Antibody mutations at the surface of a thiamine-phosphate synthase

The target was the secondary thiamine-phosphate synthase enzyme of a Planctomycetota bacterium.

Target sequence: MIDQSVARSDVQTGLCHIFLQHTSASLLLSENADPAVQVDLEHFMQRIIRDGDPAYRHTSEGPDDMSAHLRSVLTGSFLTLPVVEHRLGLGVWQGVYLWEHRYQGRKRRLVLTIQGEGRTL

Starting antibody Fv, with heavy (HC) and light (LC) chains each numbered sequentially: VH: EVKLEESGGGLVQPGGSMKLSCATSGFTFSDFDMDWVRQSPEKGLEWVAEIQNKGFKYATYYAESVKGRFTISRDDSKRRVYLQMNTLRAEDTGIYYCTGVSKGTNAFDYWGQGTLVTVSA VL: DVVMTQTPLSLPVSLGNQASISCRSSQSAYIMGRGEQLHWYLQKPGQSPKLLIYKASNRYSGVPDRFSGSGSGTDFTLKISRVEAEDLGVYFCSQTGIISDTFGSGTKLEIK

Predicted complex (target, then binder):
Amino acid sequence: MIDQSVARSDVQTGLCHIFLQHTSASLLLSENADPAVQVDLEHFMQRIIRDGDPAYRHTSEGPDDMSAHLRSVLTGSFLTLPVVEHRLGLGVWQGVYLWEHRYQGRKRRLVLTIQGEGRTL
Amino acid sequence: EVKLEESGGGLVQPGGSMKLSCATSGFTFSDFDMDWVRQSPEKGLEWVAEIQNKGFKYATYYAESVKGRFTISRDDSKRRVYLQMNTLRAEDTGIYYCTGVSKGTNAFDYWGQGTLVTVSA
Amino acid sequence: DVVMTQTPLSLPVSLGNQASISCRSSQSAYIMGRGEQLHWYLQKPGQSPKLLIYKASNRYSGVPDRFSGSGSGTDFTLKISRVEAEDLGVYFCSQTGIISDTFGSGTKLEIK
């Protein structure tokens, strides 16, 4: 999906900025080979930021909303990645992932801004 | 008993408009994301649109093939979902299902019986 | 776009025998915080689809335990341990993505 957008942009060398238009999910680069890494990340985050903590004042959207905001603050809502030869310049073991922090997060909105030098041969 | 009942389908010429309606009962409507899925012999099952619940501020998402032409909406007080379809094309022909998504499954828990939309000159 | 490939497209089986249906996605169905976003549906003749298995391996309420799902990442399998006449129809896998949902083309289960 993102690689298709980069290819359609006709940018050979430049930057791709990925912005997640939400406050309860985040973006990250993580290893794409061992799924245990992602499981360990999830367990860690659950341990340090709990859903439904009685200390939260923001409760109107359920027990998983304020915790998702906190996790998003810690992990971030954007990535800026190099564009090399009309593709994302990721390392072979890198993947771009959305991290869902809500119980029922089906769809999320991303904005891609692709900027750089195009080429015409 | 969970019930989803679609209505408003029929025959329409290319370029025309049509509004589908879905009446629901038997579940806590305000907790569900609501989707439209269509089925045709040529393309099989095809997701069309989603409107998320109040906890996600009724955000809407559309399949690329219908974006800009279709509008999904919901009325939580009446427990109804709507699909306004404009600039209809022959490829929009199919059976349109109203579906509900629970937070437990993140899948299409509930399906109506469908309403047939035929776009033909 | 995610492409869901089901095999076989048609599966004749004798009553009481096991049936196995494969679903392969062009991208991993795993989403951090959501798990394996791969689901199975059955559409019986003249009916709308019904959810059977969600998140790869969880049986939906009311689904008999002869149905089981397995797999991860890009490769998933639905098994029916002892096929009954009521199991006839078309089986679909689907993937819930970040911005869209995608369905497989279906596998028609037929009695031999």

All structures and outcomes described here were computed predictions, not experimental measurements.

The first design was LC Y60F + LC I98V. LC Y60, in CDR-L2, had no steady target contact, while LC I98, in CDR-L3, packed against target L98 and R108 and formed a backbone hydrogen bond with the latter. The variant was predicted to bind about as well as the starting antibody, which remained the template. The phenylalanine stayed out of contact, and valine kept the isoleucine's interactions.

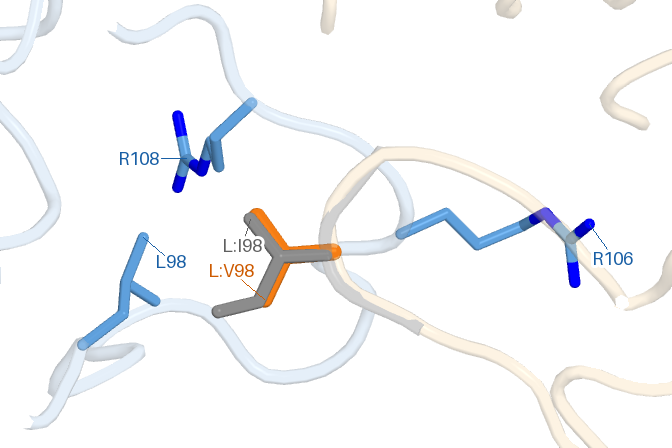
LC I98V beside target L98, R106 and R108, with the old side chain gray, the new one orange and target residues blue. The close-ups each come from a single predicted structure, whose polar contacts are dashed; the discussion ignores those that don't recur across predictions.

LC S100T changed a CDR-L3 serine that only grazed target K107. The model suggested no real difference in affinity. Threonine made the same marginal contact, so its extra methyl group probably had little to engage.

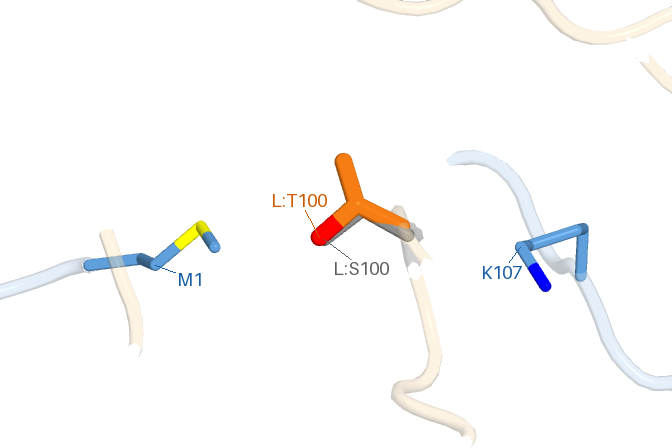
LC S100T with target M1 and K107.

LC I98V was next made alone, shortening the side chain that lay against target L98 and R108. In the model, the antibody was left no better or worse at binding. Packing and the backbone hydrogen bond persisted, suggesting that either branched hydrophobic residue could serve.

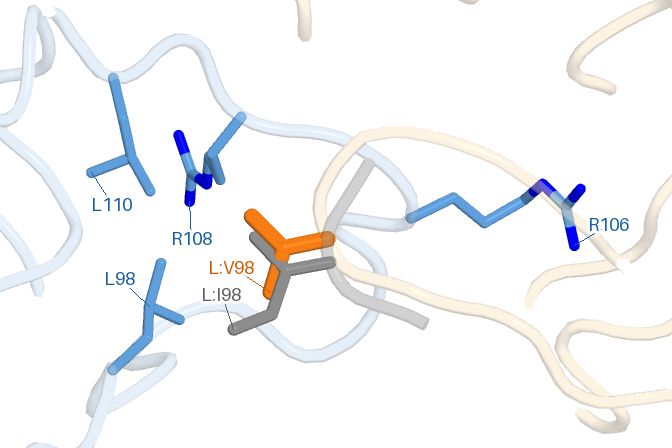
LC I98V with target L98, R106, R108 and L110.

HC F108S + LC D101G replaced a CDR-H3 phenylalanine that brushed target R106 and a CDR-L3 aspartate that formed salt bridges with target R106 and K107. Predicted binding worsened sharply, and no reliable pose emerged. Removing a carboxylate from two basic partners was a plausible cause, although losing the aromatic ring could also have disturbed the antibody's own packing.

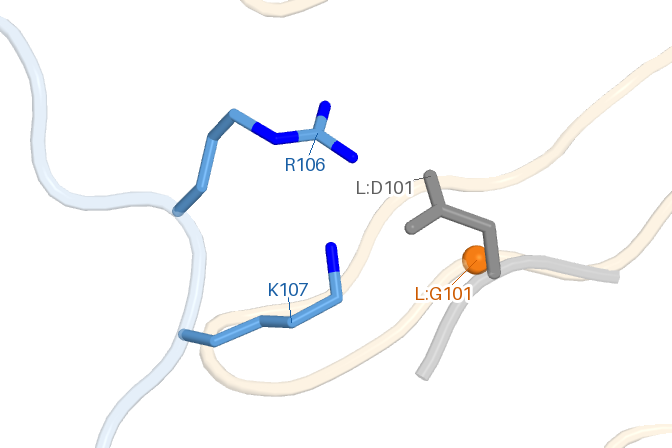
LC D101G, laid onto the template's pose, with target R106 and K107.

HC F56H altered a CDR-H2 ring that rested against target R102, Q104 and G105. The variant behaved in the model much like the template. Histidine exchanged that packing for a hydrogen bond to the backbone of target Q104, perhaps an even trade beside this polar loop.

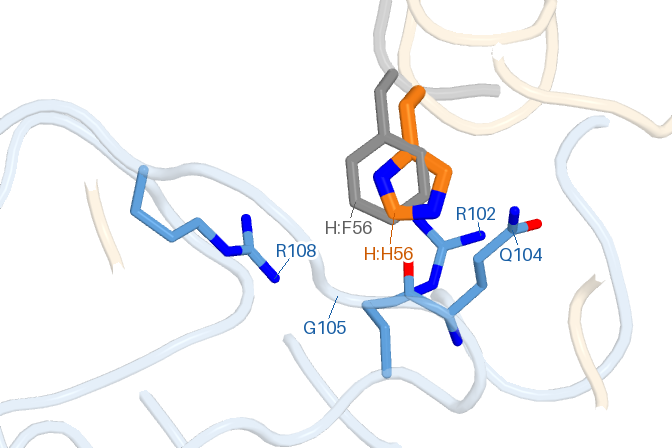
HC F56H with target R102, Q104, G105 and R108.

HC S102Y + LC D101I changed a CDR-H3 serine at the fringe of target Q104 and, again, the aspartate paired with target R106 and K107. The prediction was a large loss in affinity, and the complex could not be placed with confidence. Isoleucine could not neutralize the two positive charges, though crowding by the tyrosine may have contributed.

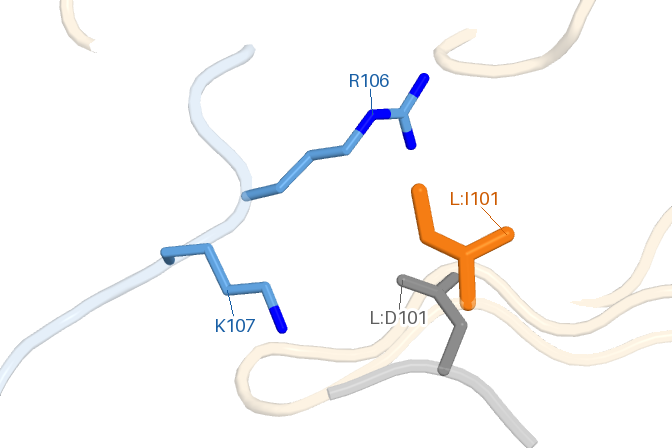
LC D101I with target R106 and K107.

HC N106Y replaced a CDR-H3 asparagine that packed against target R106 and hydrogen-bonded to it through the antibody backbone. In the model, this left the antibody better at binding, and the design became the template. Tyrosine retained both interactions, added packing against target Y103 and Q104, and hydrogen-bonded to the backbone of target R102. The larger ring probably helped by covering more of this loop.

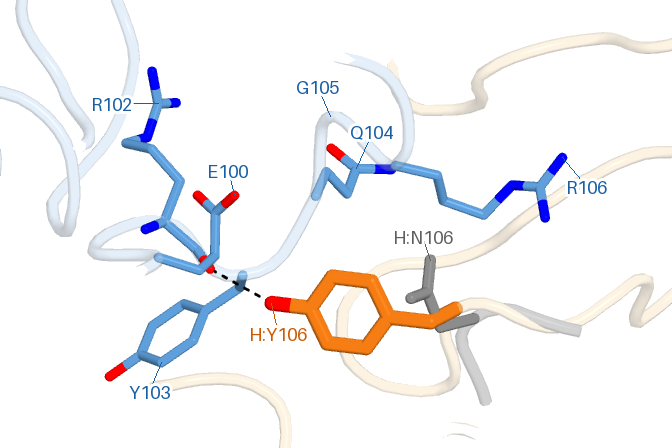
HC N106Y with target E100, R102, Y103, Q104, G105 and R106.

LC M32F + LC I99E followed. LC M32, in CDR-L1, lay against target L28, Q38, L41, Y97 and W99 and shared a backbone hydrogen bond with target E100; LC I99, in CDR-L3, touched target M1. Predicted binding improved, and both mutations entered the template. Phenylalanine kept the methionine's contacts, reached target S30 and added a backbone hydrogen bond with target L98, while glutamate lay against target R109. An aromatic ring in a largely hydrophobic patch and an acid near an arginine were both plausible gains, but their effects were not separated.

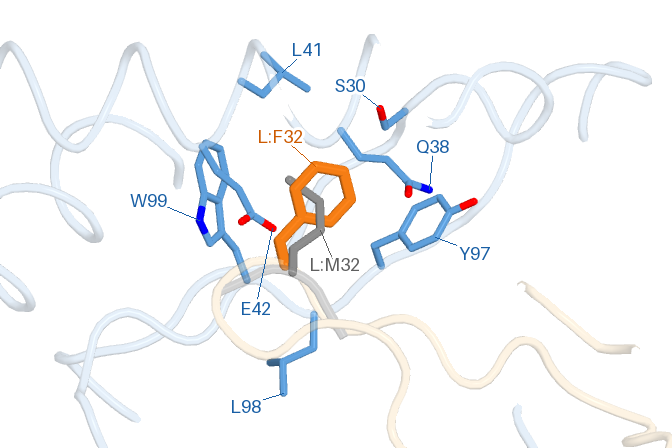
LC M32F with target S30, Q38, L41, E42, Y97, L98 and W99.

HC V101E + LC I31Y changed a CDR-H3 valine packed against target R106 and a CDR-L1 isoleucine packed against target L98. The variant was modelled as a weaker binder and was set aside. Tyrosine still touched target L98, but the glutamate lost the valine's packing and formed no salt bridge, only a hydrogen bond from its backbone to target Q104. These contacts did not establish which mutation was responsible.

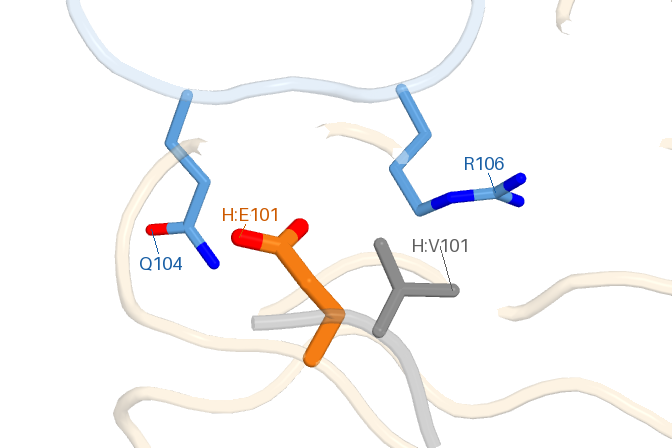
HC V101E with target Q104 and R106.

HC D31F + LC G33D altered residues in CDR-H1 and CDR-L1 whose backbones hydrogen-bonded to target Q104 and E42, respectively. A large loss in affinity was predicted, with no dependable pose. The new aspartate may have been repelled by target E42, or the loop may have needed glycine's flexibility; the bulky phenylalanine could equally have interfered.

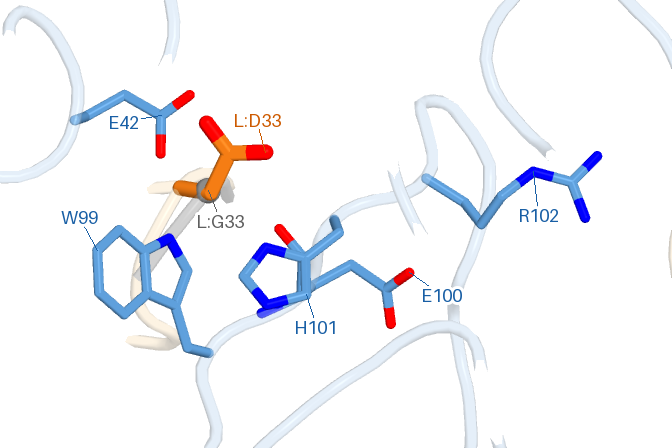
LC G33D with target E42, W99, E100, H101 and R102.

HC V101E + LC A29I again replaced the valine against target R106, now together with a CDR-L1 alanine that had no steady target contact. In the model, binding was essentially unchanged, and the template was retained. This time glutamate packed against target R106, while isoleucine remained out of contact. The acid could evidently be accommodated, but still formed no salt bridge.

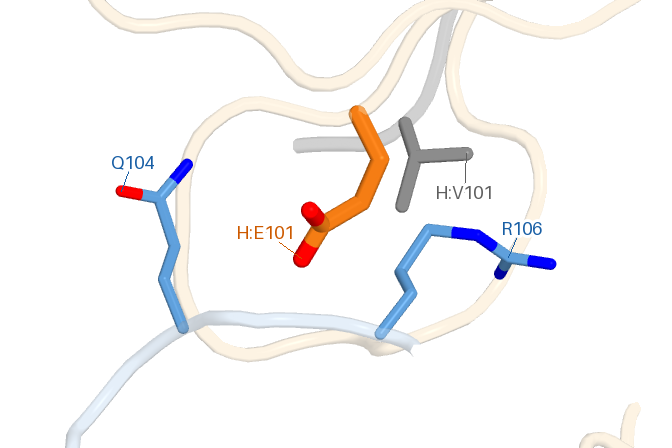
HC V101E with target Q104 and R106.

LC I31L + LC D101S changed the isoleucine on target L98 and the aspartate that bridged target R106 and K107. Predicted binding fell steeply. Leucine lay against target E100 instead, and serine offered only a hydrogen bond to target K107. Target R106 also left HC D35 and HC E50 to pair with HC D33. All three replacements of LC D101 had now accompanied large losses, which implicated its charge, although none was made alone.

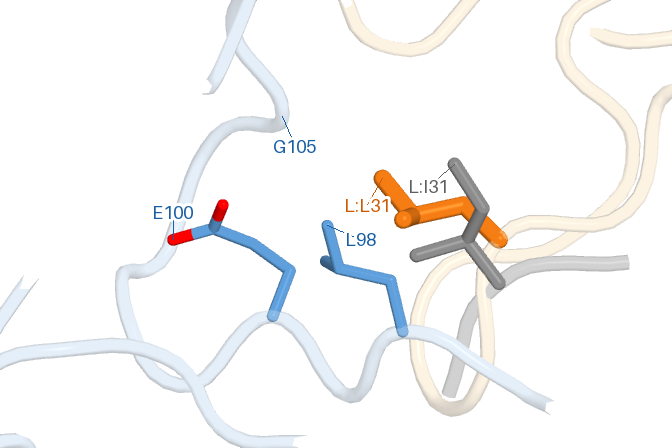
LC I31L with target L98, E100 and G105.

LC Y30Q replaced a CDR-L1 tyrosine that packed against target Q38 and Y97 and hydrogen-bonded to target E42. The variant behaved as the template's equal in the model and was not carried forward. Glutamine kept the contact with target Y97 and formed a backbone hydrogen bond with target L98, which may have offset the lost interactions.

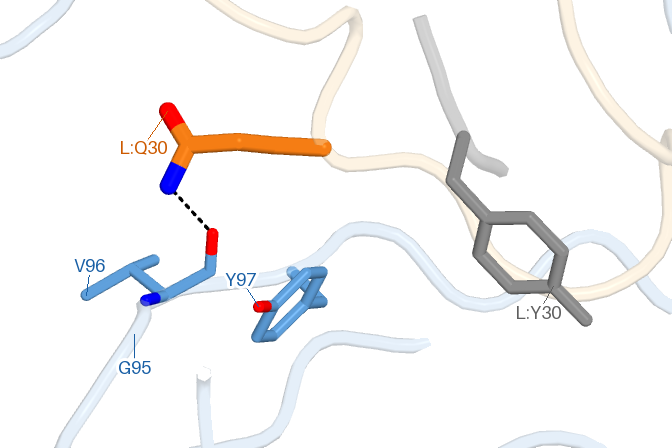
LC Y30Q with target G95, V96 and Y97, the old binder laid onto the new pose.

LC I31Y + LC G35K changed the isoleucine on target L98 and a CDR-L1 glycine with no steady target contact. The model indicated a gain in affinity, and this design became the template. Tyrosine spanned target L98 and E100, while lysine only skimmed target Y103. The pose shifted, and target R106 exchanged its salt bridges with HC D35 and HC E50 for one with HC D33, also packing against HC Q52 and HC F56. A similar exchange had accompanied LC I31L + LC D101S, and LC I31Y had appeared in a weaker design, so neither alone explained the gain. The pair may have favored a better overall fit.

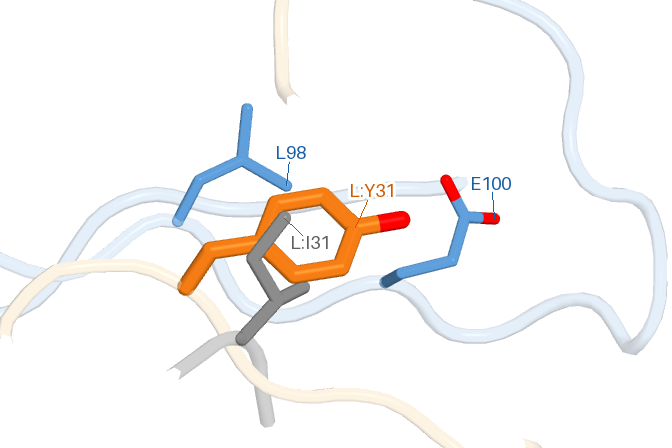
LC I31Y with target L98 and E100.

The best design thus carried HC N106Y + LC I31Y + LC M32F + LC G35K + LC I99E. It was predicted to bind far better than the starting antibody, with moderate confidence in the modelled interface.

Its sequence was: VH: EVKLEESGGGLVQPGGSMKLSCATSGFTFSDFDMDWVRQSPEKGLEWVAEIQNKGFKYATYYAESVKGRFTISRDDSKRRVYLQMNTLRAEDTGIYYCTGVSKGTYAFDYWGQGTLVTVSA VL: DVVMTQTPLSLPVSLGNQASISCRSSQSAYYFGRKEQLHWYLQKPGQSPKLLIYKASNRYSGVPDRFSGSGSGTDFTLKISRVEAEDLGVYFCSQTGIESDTFGSGTKLEIK

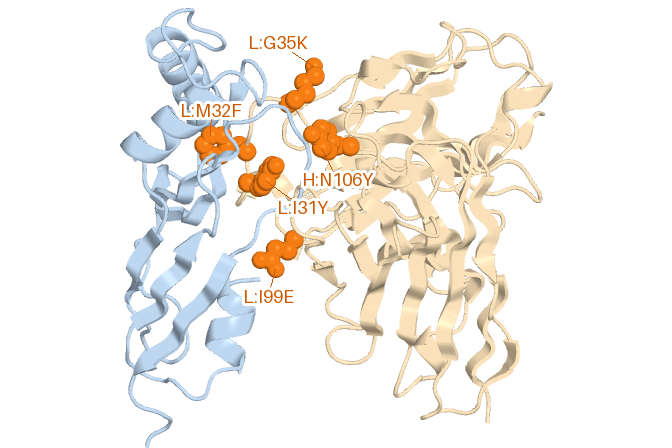
The final complex, with the target pale blue, the binder pale orange and side chains that differ from the start shown as orange spheres.

The predictions favored acidic partners for the target's basic loop, with HC D33 pairing with target R106, and HC E50 and LC D101 with target K107. They favored tyrosine at HC 106 to cover that loop, the only gain traced to a single mutation. Along the target strand from Y97 to E100, the best design combined backbone hydrogen bonds with aromatic residues at LC 31 and LC 32. A branched hydrophobic residue suited LC 98, against target L98 and R108, while HC 56, LC 30 and LC 100 tolerated the polar substitutions tried. Above all, the predictions argued against removing the charge at LC D101 and, less specifically, against combining a bulky residue at HC 31 with an acid at LC 33, beside target E42.